Q: The target is a SnoaL-like polyketide cyclase from Bacteroidota.

Target sequence: MSNKRELDNLSPVEKVLHFWNNVWSPPYNLDLIDELMVEDFIITNSGKDIIGRDNFKAWVAGFLKTVTDSKLENLEIFESKDGTRVVSRWKFTGYHNGMFGITPNGKPIELTGTAIWEIRDNKLAHNWVERSAFEVYKQLI

Starting minibinder sequence: QYDSREVELSIRRIEAVLEEAEAVLRDIARSGPSSDPKSRKKLKKARDALEQAIEELQRMLKDNKDDEDLQDLYGRVVDVYDLVLELYFSML

The two are predicted to dock like this:
């Protein structure tokens, strides 16, 4: 069986966990974005969209360089009855290596967030996220 | 192989936009949030400039998907933009 068919058999919750555990944590496999997400994927952060799977992948690539030894831990995750939505509360940890353009200093960071995921065509289609970015920013300046 | 000088000049402009937006963020973060119209206007100006920078960076990345320096700049601009946007709406 191919990896594509194995990923298609994952539940909505399992798809989100697979993304979190392999892209935002070791091994940081960015190619999973191409496999798990629709081409017109959207991330909405604080009410503003980044449209397109390739634009999202580029942002993730850049962000991951700004935090060393990073990992994402899900605190709570569940799916809607019809499987079209997944809710995730998470904690992202690591060490400051250039976040927000601030000079790296290795300070431990903890970024928390809540996300709603849309499932469409058996793939991740939309992520609405709210995260503690400004609180982390204030700790780093 | 088209003119890389134009790409370099665009990067310099975007870096200047980013530095100005970062300065606005620092000033507001140190002063504390307020509904002050001057601070909100500075954030709106920074928001608009960063949004244009994001669109330009996305176009450059289409032709240079593996350019690590370009990816780094794009990530910084997006992350600063998200902070500016959050503050802008919090000061309504």
């Amino acid at each position: 069986m191919s990896n594509k068919r194995e990923l298609d058999n994952l539940s909505p919750v399992e798809k989100v966990l697979h993304f979190w555990n392999n892209v935002w944590s070791p091994p940081y496999n960015l190619d999973l974005i191409d496999e798990l997400m629709v081409e017109d994927f959207i991330i909405t952060n604080s009410g503003k969209d980044i449209i397109g799977r390739d634009n999202f992948k580029a942002w993730v690539a850049g962000f991951l360089k700004t935090v060393t030894d990073s990992k994402l831990e899900n605190l709570e995750i569940f799916e809607s009855k019809d499987g079209t939505r997944v809710v995730s509360r998470w904690k992202f940890t690591g060490y400051h290596n250039g976040m927000f353009g601030i000079t790296p200093n290795g300070k431990p960071i903890e970024l928390t967030g809540t996300a709603i995921w849309e499932i469409r065509d058996n793939k991740l289609a939309h992520n609405w996220v709210e995260r503690s970015a400004f609180e982390v920013y204030k700790q780093l300046i | 192989q088209y003119d890389s000088r134009e790409v370099e000049l665009s990067i310099r402009r975007i870096e200047a936009v980013l530095e100005e937006a970062e300065a606005v963020l620092r000033d507001i973060a140190r002063s504390g949030p307020s509904s002050d119209p001057k601070s909100r206007k500075k954030l709106k100006k920074a928001r608009d400039a960063l949004e244009q920078a994001i669109e330009e960076l996305q176009r450059m990345l289409k032709d240079n998907k593996d350019d690590e320096d370009l990816q780094d700049l794009y990530g910084r601009v997006v992350d600063v933009y998200d902070l500016v946007l959050e503050l802008y709406f919090s000061m309504l």

A: All structures and binding effects discussed here are inferred by computation, not measured.

Q: Classify the predicted effect of the binder substitution E22H as increased, decreased or unchanged binding.

A: Essentially unchanged. In the binder's first helix, E22 only grazes target F100, G101 and Y137. Histidine rests against F100 and Y137, hydrogen-bonding to the backbone of the former and to the latter, while binder A29 reaches target K138. These extra contacts bring no clear benefit, so the starting design remains the incumbent.

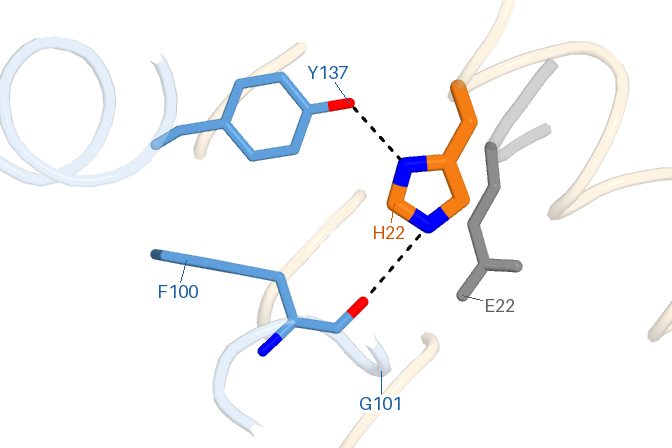
E22H beside target F100, G101 and Y137, with the old side chain gray, the new one orange and target residues blue. Only one of the repeated predictions is pictured each time, with dashes for its possible hydrogen bonds; the text follows the consensus of the predictions, so the two can differ.

Q: Does S4P improve complementarity with the target?

A: No, predicted binding is about the same. Position 4 lies near the beginning of the first helix, where proline is often tolerated, and neither residue makes a lasting contact with the target. The incumbent stays.

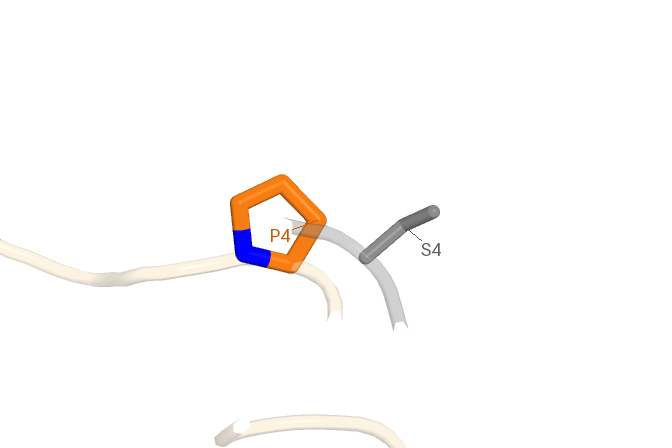
S4P, with no target residue close enough to be drawn.

Q: Identify the impact of E86Q on predicted binding strength.

A: It increases, and this variant becomes the incumbent. In the third helix, E86 brushes target S46 and F134, and glutamine adds only light contact with R131 and A133. Elsewhere, binder A29 meets target F134, binder Y74 hydrogen-bonds to the target's N55 backbone and binder D82 to target S46, although binder D79 loses its salt bridge to target R131. A neutral amide may sit more comfortably beside the binder's acidic D82, but the contacts do not settle the cause.

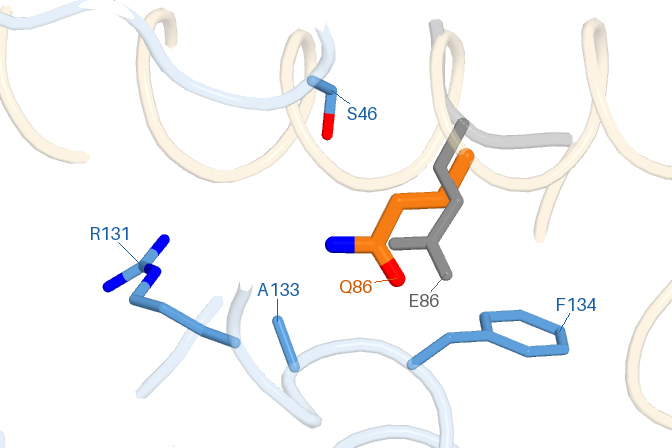
E86Q with target S46, R131, A133 and F134.

Q: Is binding predicted to increase, decrease or stay unchanged with E68Q?

A: It stays about the same, and the incumbent is retained. E68, early in the third helix, has only slight contact with the target's K65, whereas glutamine hydrogen-bonds to it. The new bond may simply offset the lost charge attraction.

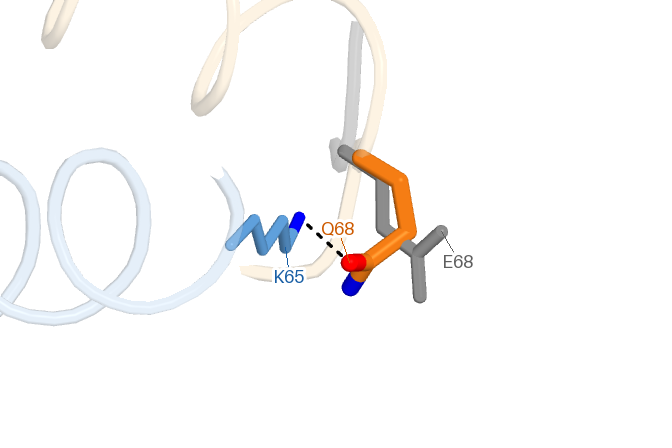
E68Q with target K65.

Q: Do E22G and G75W together improve the fit?

A: No, computed binding is roughly unchanged. Tryptophan in the third helix lies against target A58 and W59, where glycine only skimmed W59, and G22 keeps just a faint contact with target Y137. Binder R26 and A29 reach target I141 and K138. However, binder E51 and K65 lose their salt bridges to target K48 and D54, and binder Q58 leaves target N55. Gains and losses may cancel, and the two effects cannot be separated. Neither substitution is kept.

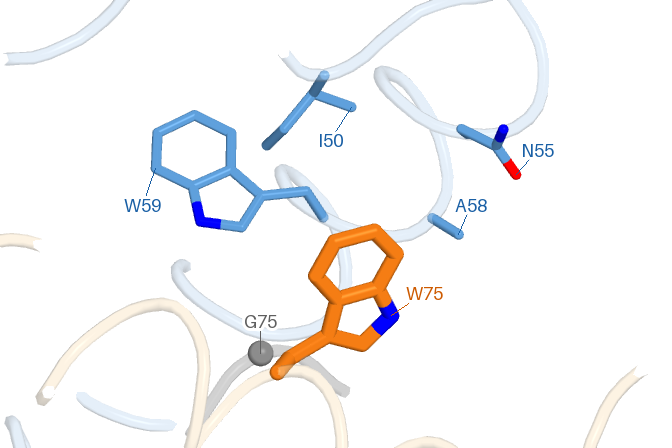
G75W with target I50, N55, A58 and W59.

Q: What is the expected impact of L83Q on binding strength?

A: It falls sharply, so the incumbent keeps leucine. L83, in the third helix, nestles among target F100, A133, F134 and Y137. With glutamine, the binder cannot be placed reliably on the target. A polar amide is probably a poor substitute in this hydrophobic, largely aromatic patch.

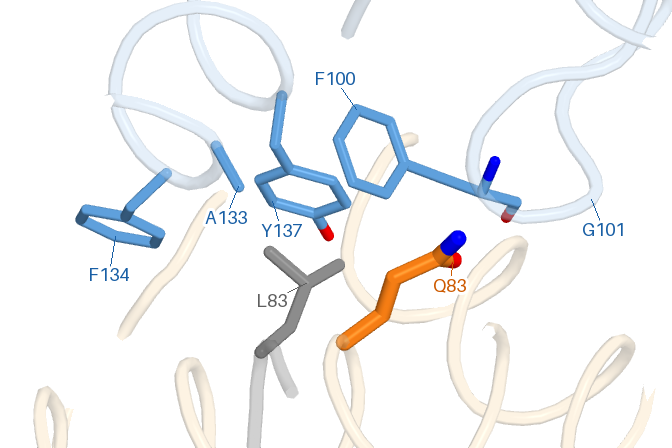
L83Q with target F100, G101, A133, F134 and Y137.

Q: Classify the predicted effect of D82E on binding.

A: Increased, making this the new incumbent. D82, in the third helix, hydrogen-bonds to target N45 and S46 and forms a salt bridge with R131. Glutamate keeps the N45 bond and the bridge, and also lies against N45, R131 and A133. Binder Q86 takes over the bond to S46, and binder D79 regains its bridge to R131. The extra methylene seems to fill the space better while preserving the charge.

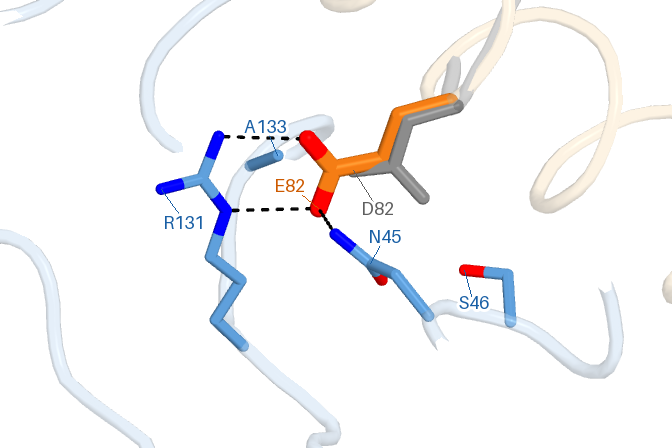
D82E with target N45, S46, R131 and A133.

Q: Does E82K improve complementarity at that site?

A: No, predicted binding is far worse, and no dependable arrangement of the complex emerges. Glutamate pairs with target R131 and bonds to N45, whereas lysine would bring a positive charge up to the arginine. Since both acids are accommodated here, charge reversal is the likely cause. E82 stays.

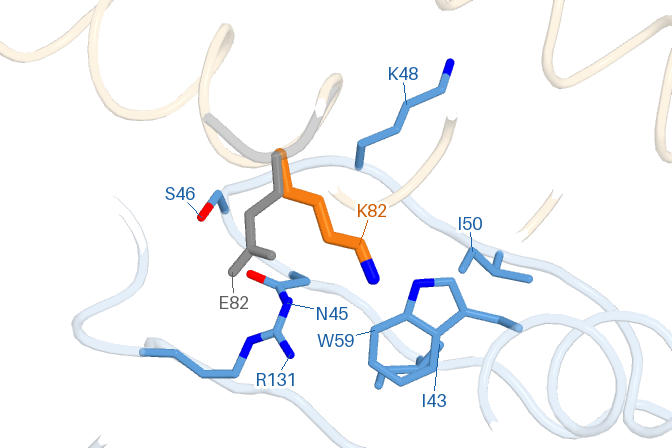
E82K with target I43, N45, S46, K48, I50, W59 and R131.

Q: Identify the impact of V78G on modelled binding strength.

A: It drops greatly, and the variant is discarded. V78, in the middle of the third helix, sits against target I50 and W59. Glycine retains only a trace of the W59 contact, and a new contact between binder D72 and target K65 does not compensate. Removing the side chain probably leaves a hydrophobic gap and may also loosen the helix.

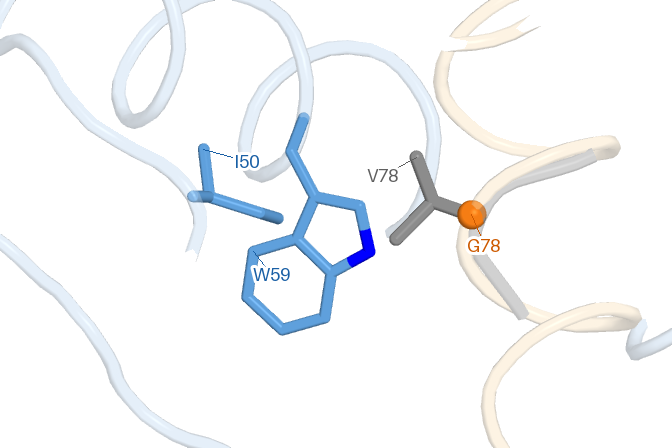
V78G with target I50 and W59.

Q: How would you classify the predicted effect of A29V?

A: Binding increases, and V29 joins the incumbent. Alanine in the first helix contacts only target F134, while valine also reaches K138 and I141. Binder V80 gains contact with target F100, though binder Q86 loses a hydrogen bond to the target's R131 backbone. The larger nonpolar group plausibly covers more of this stretch of target helix.

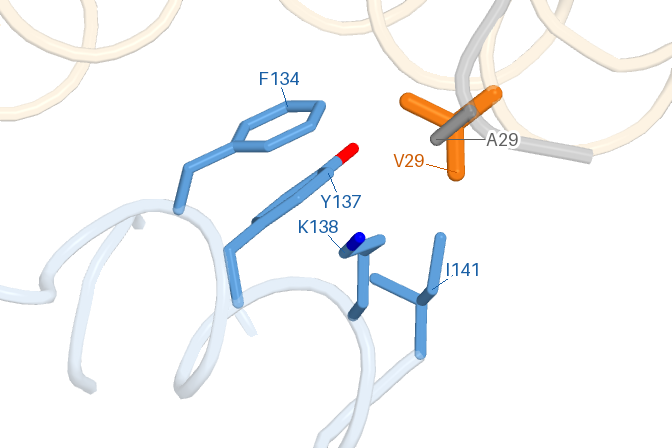
A29V with target F134, Y137, K138 and I141.

Q: Does E51S make the interface more complementary?

A: No, predicted binding worsens, so E51 is retained. This second-helix glutamate is only loosely in touch with target K48 in the incumbent. Serine hydrogen-bonds to K48, and binder Q86 recovers its bond to the target's R131 backbone. Those contacts do not explain the decline, though losing a negative charge near the lysine might.

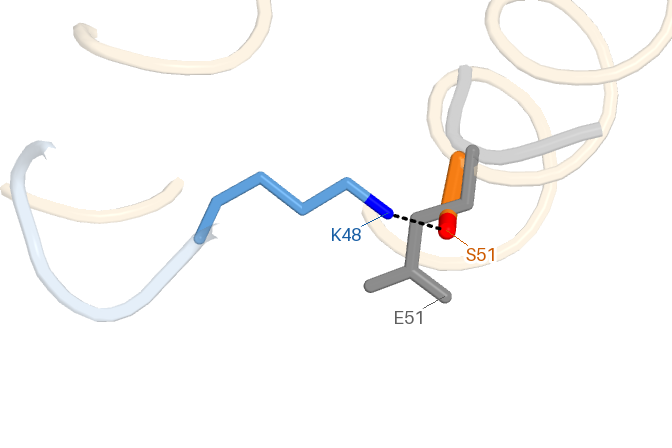
E51S with target K48.

Q: What impact is D79I predicted to have on binding strength?

A: It decreases, and the incumbent stands. D79, in the third helix, touches target F63 and F100, hydrogen-bonds to W59 and forms a salt bridge with R131. Isoleucine keeps the two phenylalanine contacts and adds A133, but can make neither polar interaction. Binder E82 also loses some contact with R131, while binder L61 and R76 reach target A58 and T66. Despite its aromatic surroundings, this site appears to favor a carboxylate.

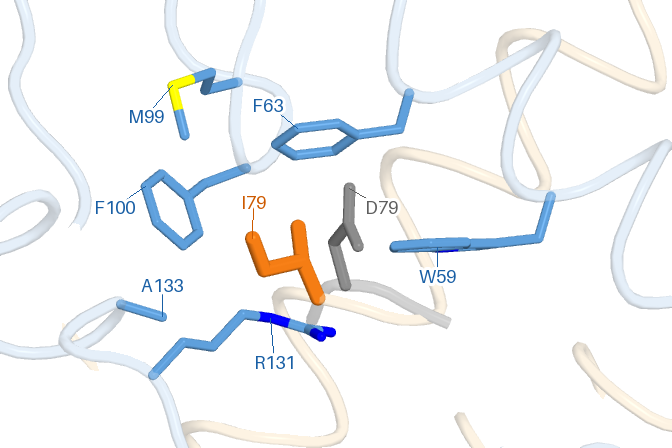
D79I with target W59, F63, M99, F100, R131 and A133.

Q: Classify the combined effect of Q58R and L87Y on predicted binding.

A: Greatly decreased, and neither is carried forward. In the incumbent, Q58 in the second helix rests against target N55, and L87 in the third against target F134. The variant's placement is too uncertain to assign new contacts. Either larger side chain could crowd the interface, but the blame cannot be pinned on one.

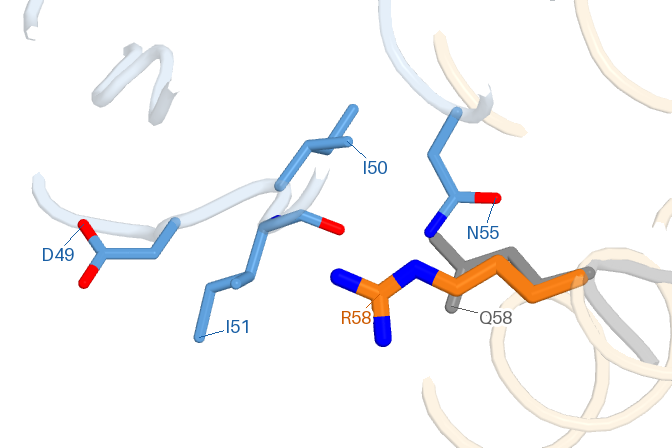
Q58R with target D49, I50, I51 and N55, with the variant laid onto the earlier design's pose.

Q: Does Y74F improve the fit to the target?

A: No, binding is predicted to worsen, so tyrosine stays. Y74, in the third helix, lies against target A58 and W59. Phenylalanine keeps both and adds I50 and N55. Binder Q58 also hydrogen-bonds to target N55, and binder Q71 and D72 meet target A58 and K65. These gains do not account for the result. The missing hydroxyl may matter, since Y74 bonds to the N55 backbone in some of the modelled complexes.

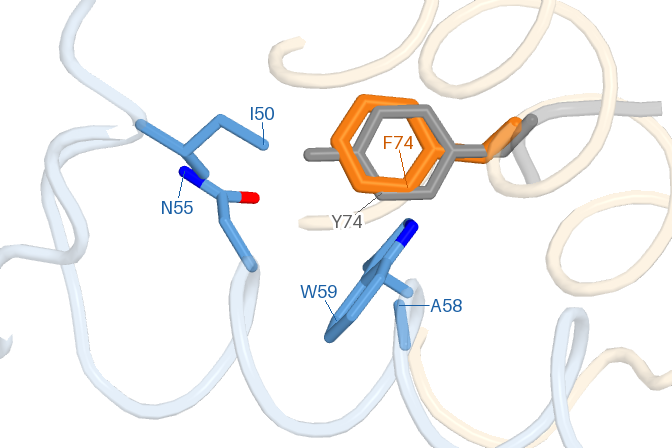
Y74F with target I50, N55, A58 and W59.

Q: Identify the impact of V29Q on expected binding strength.

A: It decreases, and V29 is kept. Glutamine still reaches target K138 and I141 but loses F134, which both alanine and valine touch. That suggests this first-helix position is best served by a compact nonpolar group that can reach all three.

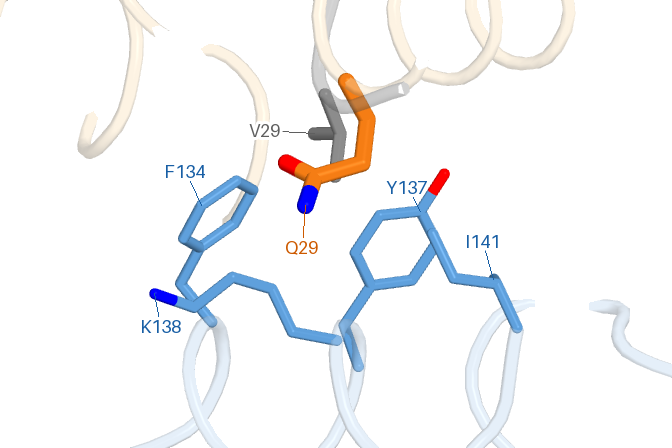
V29Q with target F134, Y137, K138 and I141.

Q: Is predicted binding increased, decreased or unchanged by Y81R?

A: Roughly unchanged, so the incumbent keeps tyrosine. Both residues lie along target K48 from the third helix, and with arginine, binder Q86 regains its bond to the target's R131 backbone. Arginine's long aliphatic stem can probably stand in for the ring while holding its charge away from the lysine's.

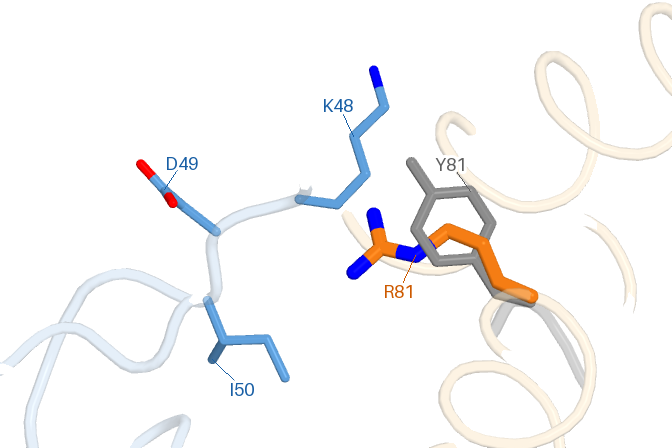
Y81R with target K48, D49 and I50.

Q: Does combining G75A with Y81R improve complementarity?

A: Yes, predicted binding improves, and both enter the incumbent. Where G75 only skims target W59, alanine settles against target G62. R81 keeps the contact with target K48, and binder Q86 again bonds to the R131 backbone, just as with Y81R alone. That comparison points to G75A as the source of the gain, at least alongside R81. A methyl group may fit snugly opposite the target's glycine and also steady the third helix.

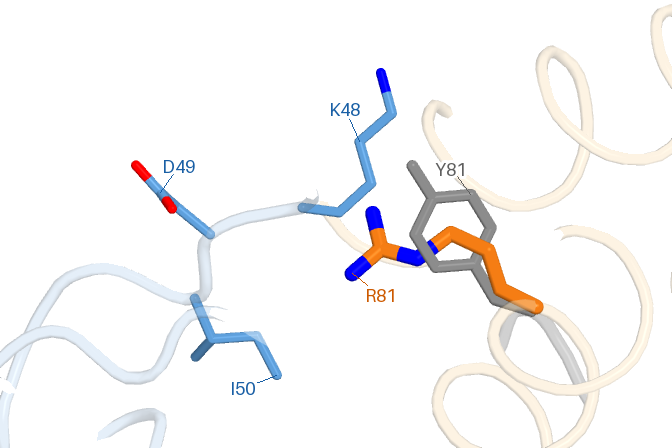
Y81R with target K48, D49 and I50.

Q: What is the impact of E22K on computed binding strength?

A: It is essentially unaffected, and E22 stays. Lysine trades glutamate's glancing contacts with target F100, G101 and Y137 for closer contact with G101 and a hydrogen bond to its backbone. As with histidine, a new bond brings no clear gain, which suggests that this position is peripheral.

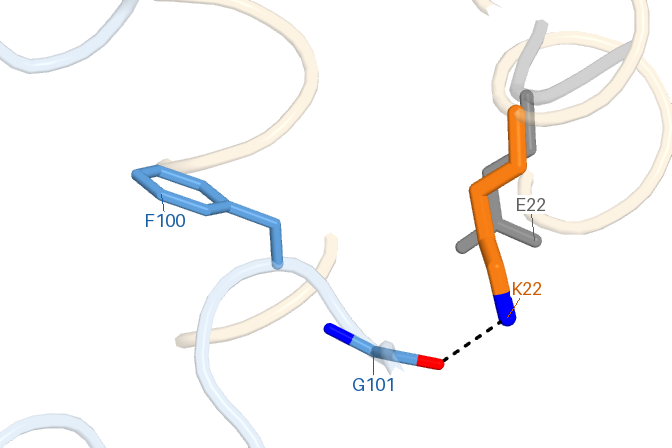
E22K with target F100 and G101.

Q: Classify the predicted effect of V78I on binding.

A: About unchanged, so valine is retained. Isoleucine meets the same target residues, I50 and W59. Given the large loss with glycine, the site seems to need a hydrophobic side chain, with valine already big enough.

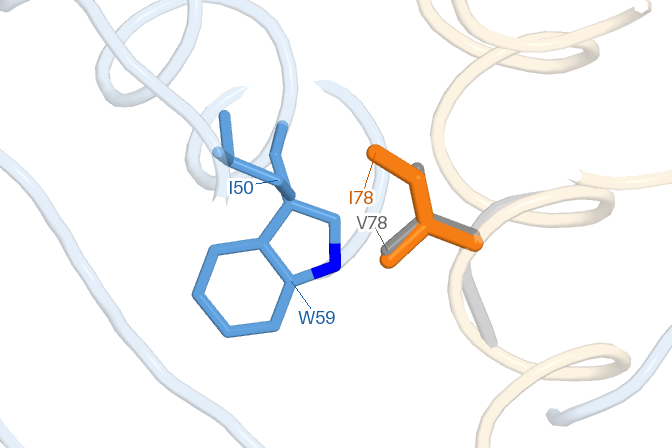
V78I with target I50 and W59.

Q: Which design is best overall?

A: The incumbent carrying A29V, G75A, Y81R, D82E and E86Q. It is predicted to bind far better than the starting design, and its interface is modelled with confidence.

Final sequence: QYDSREVELSIRRIEAVLEEAEAVLRDIVRSGPSSDPKSRKKLKKARDALEQAIEELQRMLKDNKDDEDLQDLYARVVDVRELVLQLYFSML

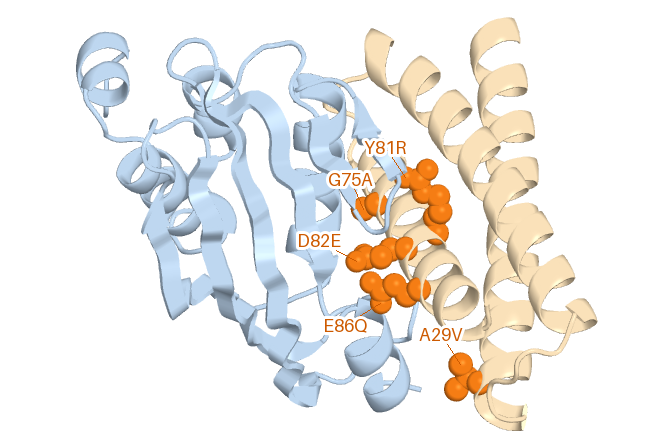
The whole final complex, with the target pale blue, the binder pale orange and side chains that differ from the start as orange spheres.

Q: What does this target want from a binder?

A: The predictions favor an interface carried mainly by the binder's third helix, with hydrophobic side chains flanking an acidic pair. Leucine at 83 fits among target F100, A133, F134 and Y137, and valine or isoleucine at 78 covers target I50 and W59. Between them, binder D79 and E82 share target R131 and hydrogen-bond to target W59 and N45, respectively.

Around that core, the favored binder residues are tyrosine at 74 near target N55, alanine at 75 opposite target G62, and neutral glutamine at 86 beside target S46. The other helices contribute valine at 29 against target F134 and I141, and glutamate at 51 near target K48. Binder positions 4, 22, 68 and 81 tolerate the alternatives tried.

The largest predicted losses argue against a polar residue at 83, a positive charge at 82, glycine at 78, and Q58R combined with L87Y. It also seems best to avoid removing the acid at 51 or 79, dropping the hydroxyl at 74, or placing glutamine at 29. Extra contacts alone are a poor guide, since several variants gain them with no improvement in predicted binding.